# Antibody swaps against glutathione-dependent formaldehyde-activating protein (GFA)

Target, GFA (residues cited without a prefix): MKTIHKGACLCGEIRFTVATPLGAGDVCHCVQCRKWTGHQFANTEVPRAALSIEGEQHLKWFHSSNKVRRGFCNHCGSSLFFDPIDTVKHQWIGIALGAFESPTHTKINLHIFTAEKGDYYEITDGAKQNDY

Starting Fv (heavy H: and light L:, each numbered sequentially): VH: EVQLEESGPELVRPGTSVKISCKASGYTSTHSYIGWVKQRPGHGFEWIGDISPGDGRTTNNEKFRGKAILTADTSSSTAYMQLSSLTSEDSAVYFCARLNYKDFYVDYWGQGTSVTVSS VL: DIVLTQAAFSNPVTLGASASISCRSSKSLVKKDVVTDLYWYLQKPGQSPQLLIYQVSNRFSGAPDRFSGSGSGTDFTLRISRVEAEDVGVYYCAQDDGGIYTFGGGTKLEIK

The two are predicted to dock like this:
Amino acid sequence: MKTIHKGACLCGEIRFTVATPLGAGDVCHCVQCRKWTGHQFANTEVPRAALSIEGEQHLKWFHSSNKVRRGFCNHCGSSLFFDPIDTVKHQWIGIALGAFESPTHTKINLHIFTAEKGDYYEITDGAKQNDY
Amino acid sequence: EVQLEESGPELVRPGTSVKISCKASGYTSTHSYIGWVKQRPGHGFEWIGDISPGDGRTTNNEKFRGKAILTADTSSSTAYMQLSSLTSEDSAVYFCARLNYKDFYVDYWGQGTSVTVSS
Amino acid sequence: DIVLTQAAFSNPVTLGASASISCRSSKSLVKKDVVTDLYWYLQKPGQSPQLLIYQVSNRFSGAPDRFSGSGSGTDFTLRISRVEAEDVGVYYCAQDDGGIYTFGGGTKLEIK
């Protein structure tokens, strides 16, 4: 039995499937992720080969550096993908956990960039925290 | 906290090889990369390359082709750099450095490993 | 190939005064719709480098707020207000193109 996870942006114009069990999620608290999503960025990395996207004409990319682009819906603005540009070196893509349909069968087990965390919230889930 | 611990100083003879280790701790990302940088007095920093401890994939500076070989041991979160056919030009301090997960820029450095090639 | 040029020494400064350190790139680092991957590192005597500023103007956590970065294109500046004795060291700019870092030659901060 193949595991298939589905997700979409808020308006539904971008839909995706992931044909593998989801690994553990991590949460990035860096300033870029907070400005991009409006809060912390909870995501999981999946193999590129396991990801299929429908509605790619609605997918827009912001190149946050010469090494990373961030994918979002051009209609509703949903932040969806954290995508390293060198796809030979980085054979994974990060996907917003909030964009998946339940059940995900995964959990957040790590917080990164907590040194850049917003002052308006606390991390209380007991997961490991890295300052960076 | 993030820590990169390099192996100790090396005094070696020309024509031999040396292998330097960099053990990463304080974080659990399998997608972080370990870079290697050479520093000689008067020559500044030269980037050698980087490796993913998770899958062994590398990016290598062509200037160090045939000189430096990057490897990793996934189970111990340890990266290695082997320098071969050593000459006095290889005498330097070698740093390992972490390319962070966010934008793959160098944020933390090891303490450096001094390699002295002498006859 | 991108070359980053720095003067080897800053103008000597008095404690508490401001200092500026320049970095010039042989090619423009501006790319459409992307932030510029220009970084500043400090190597204090006998220590490994530490990140101060990432992507031109963002302070890395732990960097004192008296450090600031600016610039675009080919010309970049690190400014240090209220220089302290602990700021002594060599300041390097760096950039990342295609996964290969290049570094400036370093500028030594001198206090008179």

All structures and binding outcomes here come from computed predictions rather than measurements.

## 1. Heavy positions 28, 57 and 105

Together, H:T28→Y, H:R57→I and H:Y105→D are expected to enhance affinity greatly over the starting design. In CDR-H1, tyrosine lies against L110, K128 and N130, which threonine only grazed, and its backbone hydrogen-bonds to N130. H:I57 trades arginine's hydrogen bond to Q91 for packing on K89, while H:D105 turns a marginal contact with K67 into a salt bridge. Any of these could contribute. All three carry forward as the incumbent, the best design so far.

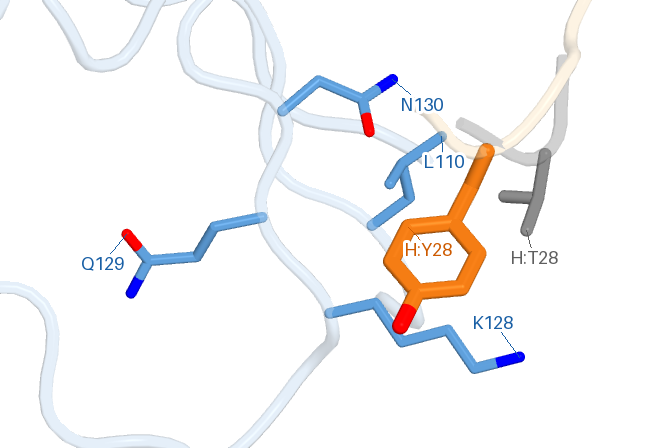
H:T28→Y beside L110, K128 and N130, with the old side chain gray, the new one orange and target residues blue. Here and below, any dashes link polar atoms that lie close in one sampled model; the text counts only contacts that most of the models share.

## 2. Heavy position 104

With H:F104→E, the modelled interface deteriorates. This CDR-H3 phenylalanine rests against K67, V68, P84 and H90. Glutamate gains a salt bridge to K89 and hydrogen bonds to H90 and the K67 region, but leaves V68 and P84. Polar bonds apparently cannot replace a ring covering this partly nonpolar patch. The incumbent stays.

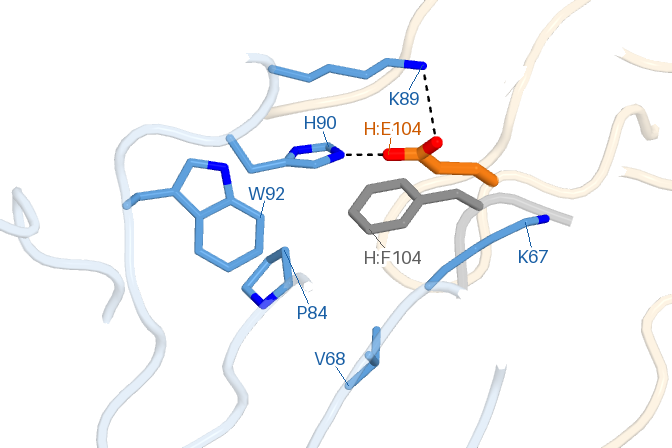
H:F104→E among K67, V68, P84, K89 and H90.

## 3. Heavy positions 31 and 102, light position 55

The mutant combining H:H31→Y, H:K102→M and L:Q55→N is expected to reduce affinity and is dropped. H:Y31 loses histidine's contacts with E45 and W92. The shorter L:N55 gives up hydrogen bonds to Q32 and the S64 backbone. Methionine removes a positive charge near R70 and keeps most of lysine's packing, so the other swaps look costlier, though none is isolated.

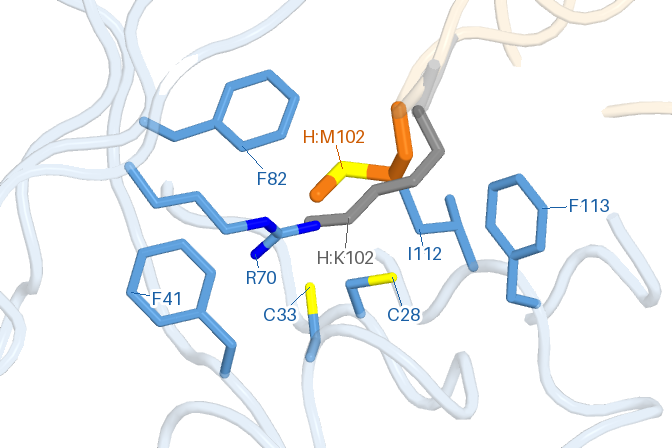
H:K102→M near C28, R70, F82 and F113.

## 4. Heavy positions 28, 100 and 102

The modelled interface deteriorates sharply under H:Y28→Q, H:N100→A and H:K102→E. The mutant cannot be placed reliably on GFA, so its contacts are unreadable. The swaps remove the ring lying on L110 and alter two side chains touching F113, but which matters most is unknown. None is kept.

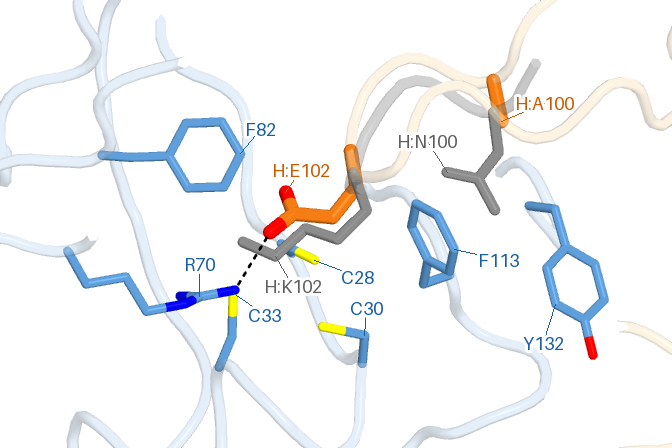
H:K102→E and H:N100→A with C28, C30, R70, F82 and F113.

## 5. Light position 35

L:V35→P is expected to enhance affinity and joins the incumbent. In CDR-L1, valine contacts F62 and S64 and makes a backbone hydrogen bond with H63. Proline loses that bond and settles along H63, S64 and S65. Its rigid ring may hold the loop in a shape that suits this strand.

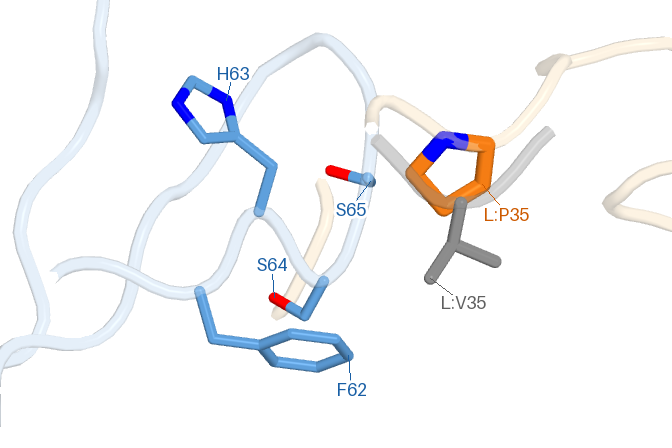
L:V35→P alongside F62, H63, S64 and S65.

## 6. Light position 39

L:Y39→I leaves the modelled interface about as good as before. Tyrosine's hydrogen bond to K67 disappears, and isoleucine finds no lasting partner. L:Y101 picks up a bond to K67, perhaps compensating. The incumbent keeps tyrosine.

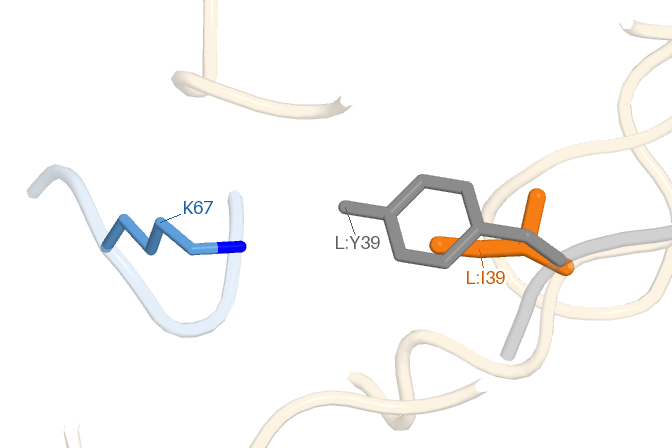
L:Y39→I near K67.

## 7. Light position 37

The modelled interface improves with L:D37→S, which is carried forward. Aspartate touches S65 and N66, bonds to the N66 backbone and pairs with K67. Serine merely rests against N66, while L:D96 gains a hydrogen bond to that residue. With H:D105 and L:D96 already serving K67, another carboxylate may bring more crowding and desolvation cost than benefit.

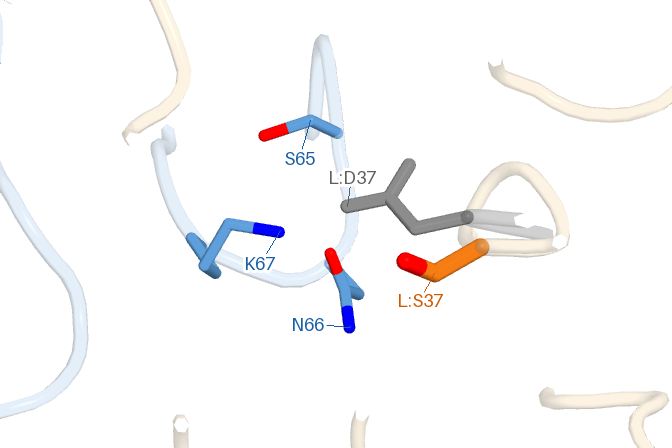
L:D37→S beside S65, N66 and K67.

## 8. Heavy position 57

Predicted affinity is essentially unchanged by H:I57→K. This CDR-H2 position exchanges packing against K89 and Q91 for a hydrogen bond to Q91, apparently an even trade. Isoleucine stays.

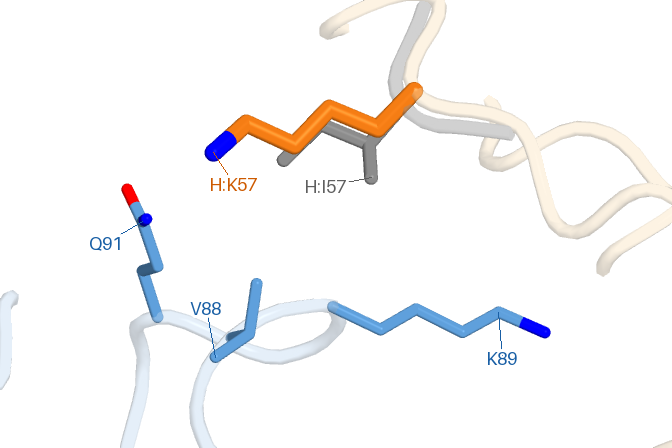
H:I57→K near V88, K89 and Q91.

## 9. Heavy position 55

H:D55→E makes no appreciable difference to the modelled interface and is not adopted. Aspartate has no stable target contact, and the longer glutamate only brushes W92, suggesting a peripheral position.

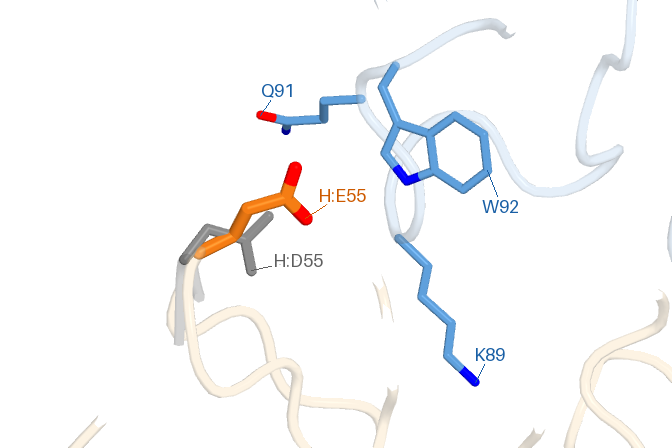
H:D55→E near K89, Q91 and W92.

## 10. Heavy position 33

After H:Y33→D, expected affinity holds level. Tyrosine lies against K89 and H90 and hydrogen-bonds to the latter. Aspartate keeps a bond to H90 and forms a salt bridge with K89, which may offset the lost ring. The incumbent stands.

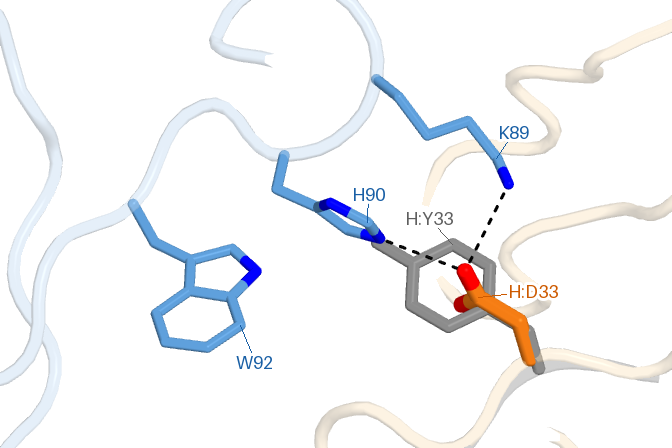
H:Y33→D beside K89, H90 and W92.

## 11. Light position 37

L:S37→I is expected to reduce affinity. Isoleucine adds contact with S65 to that with N66, but elsewhere H:I57 leaves Q91, H:T59 leaves K89 and H:F104 leaves W92. A branched hydrophobe against this polar turn may shift the whole fit. Serine, the smallest residue tried here, remains.

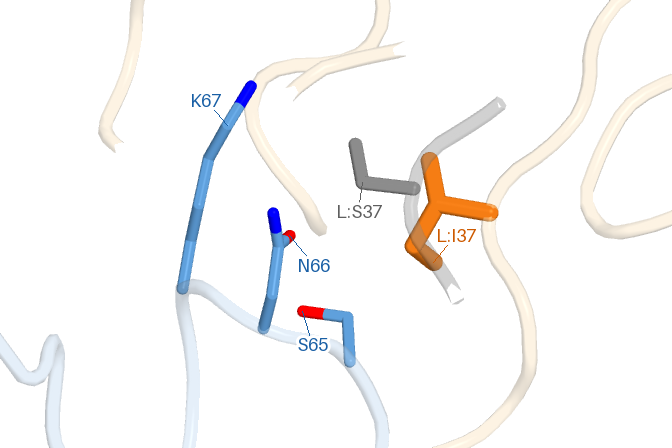
L:S37→I beside S65, N66 and K67.

## 12. Heavy position 28, light positions 35 and 101

With H:Y28→E, L:P35→V and L:Y101→D, the modelled interface deteriorates markedly. Glutamate keeps L110 and the backbone bond to N130 and pairs with K128, but no longer packs on K128 or N130. H:H31 also slips off E45 and W92. Valine reverses the favorable proline swap, and L:D101 loses a faint contact with K67. The blame cannot be apportioned, and the mutant is dropped.

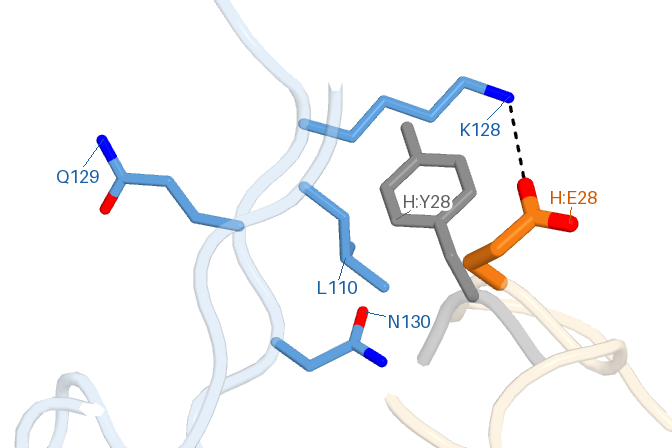
H:Y28→E with L110, K128 and N130.

## 13. Heavy position 28

On its own, the reversion H:Y28→T is expected to reduce affinity. Threonine hydrogen-bonds to K128 but loses the packing across L110, K128 and N130, along with the backbone bond to N130. This isolates a contribution from tyrosine, probably because its broad ring spans these strand residues. It stays in the incumbent.

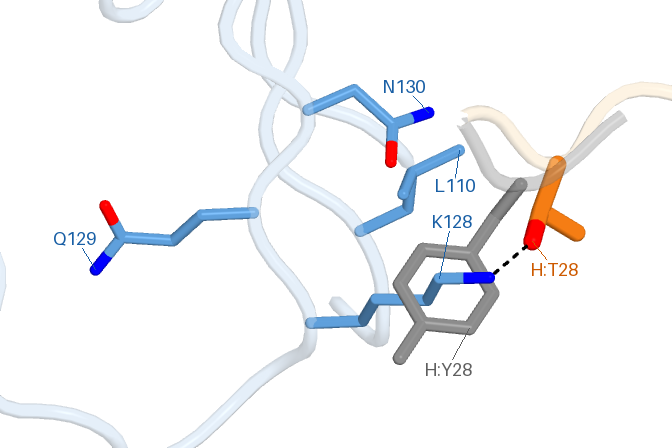
H:Y28→T with L110, K128 and N130.

## 14. Heavy positions 28 and 57, light position 39

Combining H:Y28→N, H:I57→D and L:Y39→W is expected to reduce affinity substantially. Asparagine retains only L110. H:D57 scarcely reaches K89 despite their opposite charges, and L:W39 loses the hydrogen bond to K67. Removing H:Y28 probably accounts for part of the drop, but the shares are unresolved. The incumbent is retained.

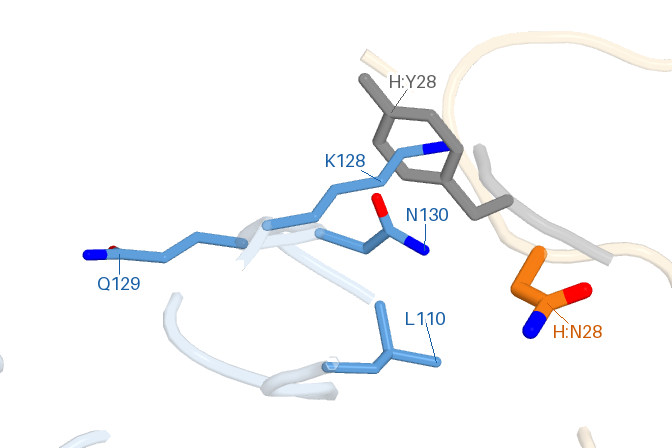
H:Y28→N with L110, K128 and N130.

## 15. Light position 35

The modelled interface deteriorates when L:P35→L is introduced. Leucine adopts the original valine's arrangement, contacting F62 and S64 and bonding to the H63 backbone. Meanwhile, L:S37 leaves N66 and L:D96 loses a hydrogen bond to it. Proline remains, again suggesting that loop shape outweighs this backbone bond.

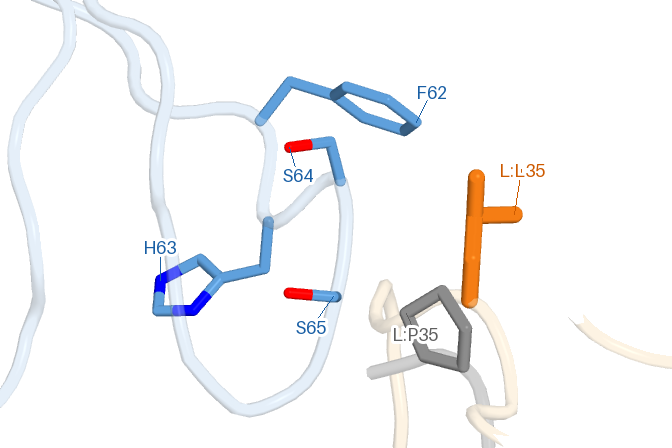
L:P35→L alongside F62, H63, S64 and S65.

## 16. Heavy positions 99 and 108, light position 96

H:L99→Y, H:Y108→R and L:D96→Q are jointly expected to reduce affinity, so none is kept. The heavy positions only skim K89 and Y132, respectively, both before and after. In CDR-L3, glutamine preserves the hydrogen bonds to N66 but cannot form aspartate's salt bridge with K67. That loss is a plausible cause, though not tested alone.

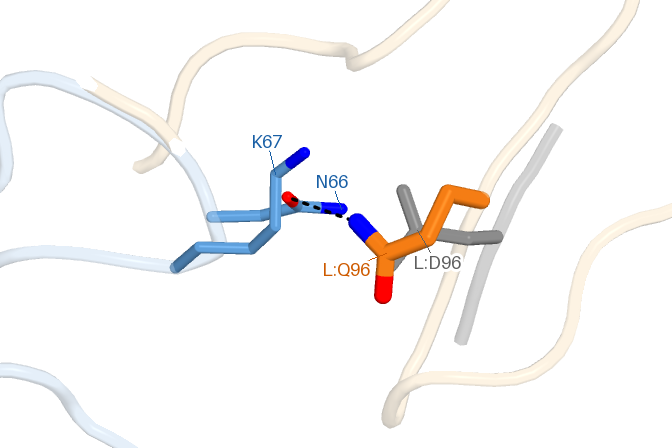
L:D96→Q beside N66 and K67.

## 17. Heavy position 101, light positions 61 and 96

Under H:Y101→I, L:S61→Y and L:D96→Y, the modelled interface deteriorates. H:I101 touches W92 but gives up tyrosine's hydrogen bond to E45 and its packing on E45 and I112. L:Y61 adds contact with A115 while losing a hydrogen bond to Y132. L:Y96 forfeits the K67 salt bridge and one bond to N66. Each swap sacrifices a polar interaction, so none can be singled out. The incumbent holds.

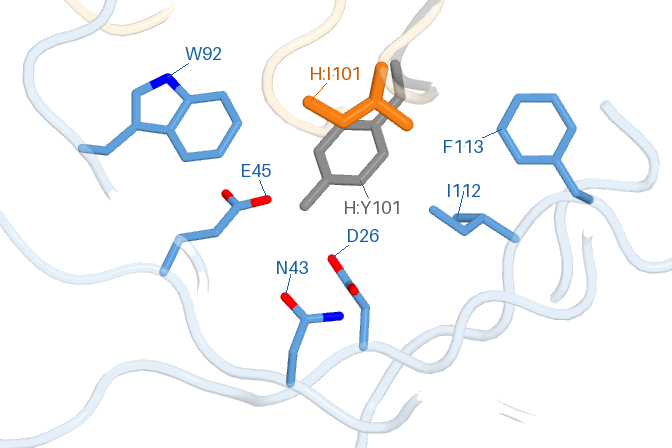
H:Y101→I among E45, W92, I112 and F113.

## The final design and what GFA favors

The best design is mutant 7, carrying H:T28→Y, H:R57→I, H:Y105→D, L:V35→P and L:D37→S. Its complex is confidently modelled, with expected affinity far above the start.

Final sequence: VH: EVQLEESGPELVRPGTSVKISCKASGYYSTHSYIGWVKQRPGHGFEWIGDISPGDGITTNNEKFRGKAILTADTSSSTAYMQLSSLTSEDSAVYFCARLNYKDFDVDYWGQGTSVTVSS VL: DIVLTQAAFSNPVTLGASASISCRSSKSLVKKDVPTSLYWYLQKPGQSPQLLIYQVSNRFSGAPDRFSGSGSGTDFTLRISRVEAEDVGVYYCAQDDGGIYTFGGGTKLEIK

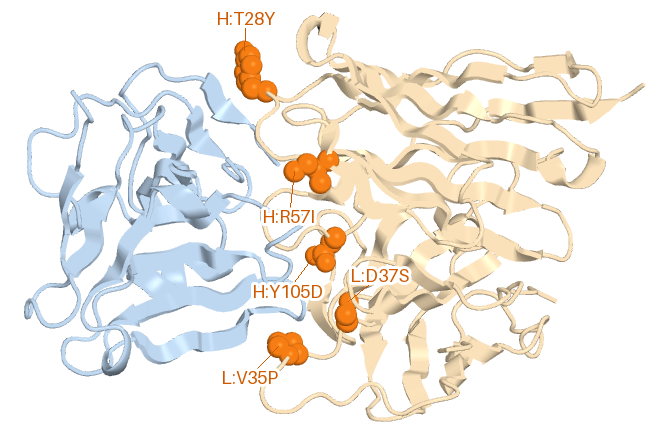
The final complex, with GFA pale blue, the binder pale orange and side chains that differ from the start as orange spheres.

The predictions favor aromatic rings at two sites: H:Y28 across L110, K128 and N130, and H:F104 against V68, P84, H90 and W92. In CDR-L1, they favor rigid L:P35 along S64 and S65, and small, neutral L:S37 beside N66. Single swaps support all four choices.

Evidence from combined swaps more tentatively favors acidic H:D105 and L:D96 around K67, H:H31 and H:Y101 at E45, and H:N100 and H:K102 against F113. H:33, H:55, H:57 and L:39 each tolerate the one alternative tested alone.

The models argue against trading either key ring for a smaller polar side chain, even one that gains a salt bridge, and against a bulky hydrophobe or an extra acid at L:37.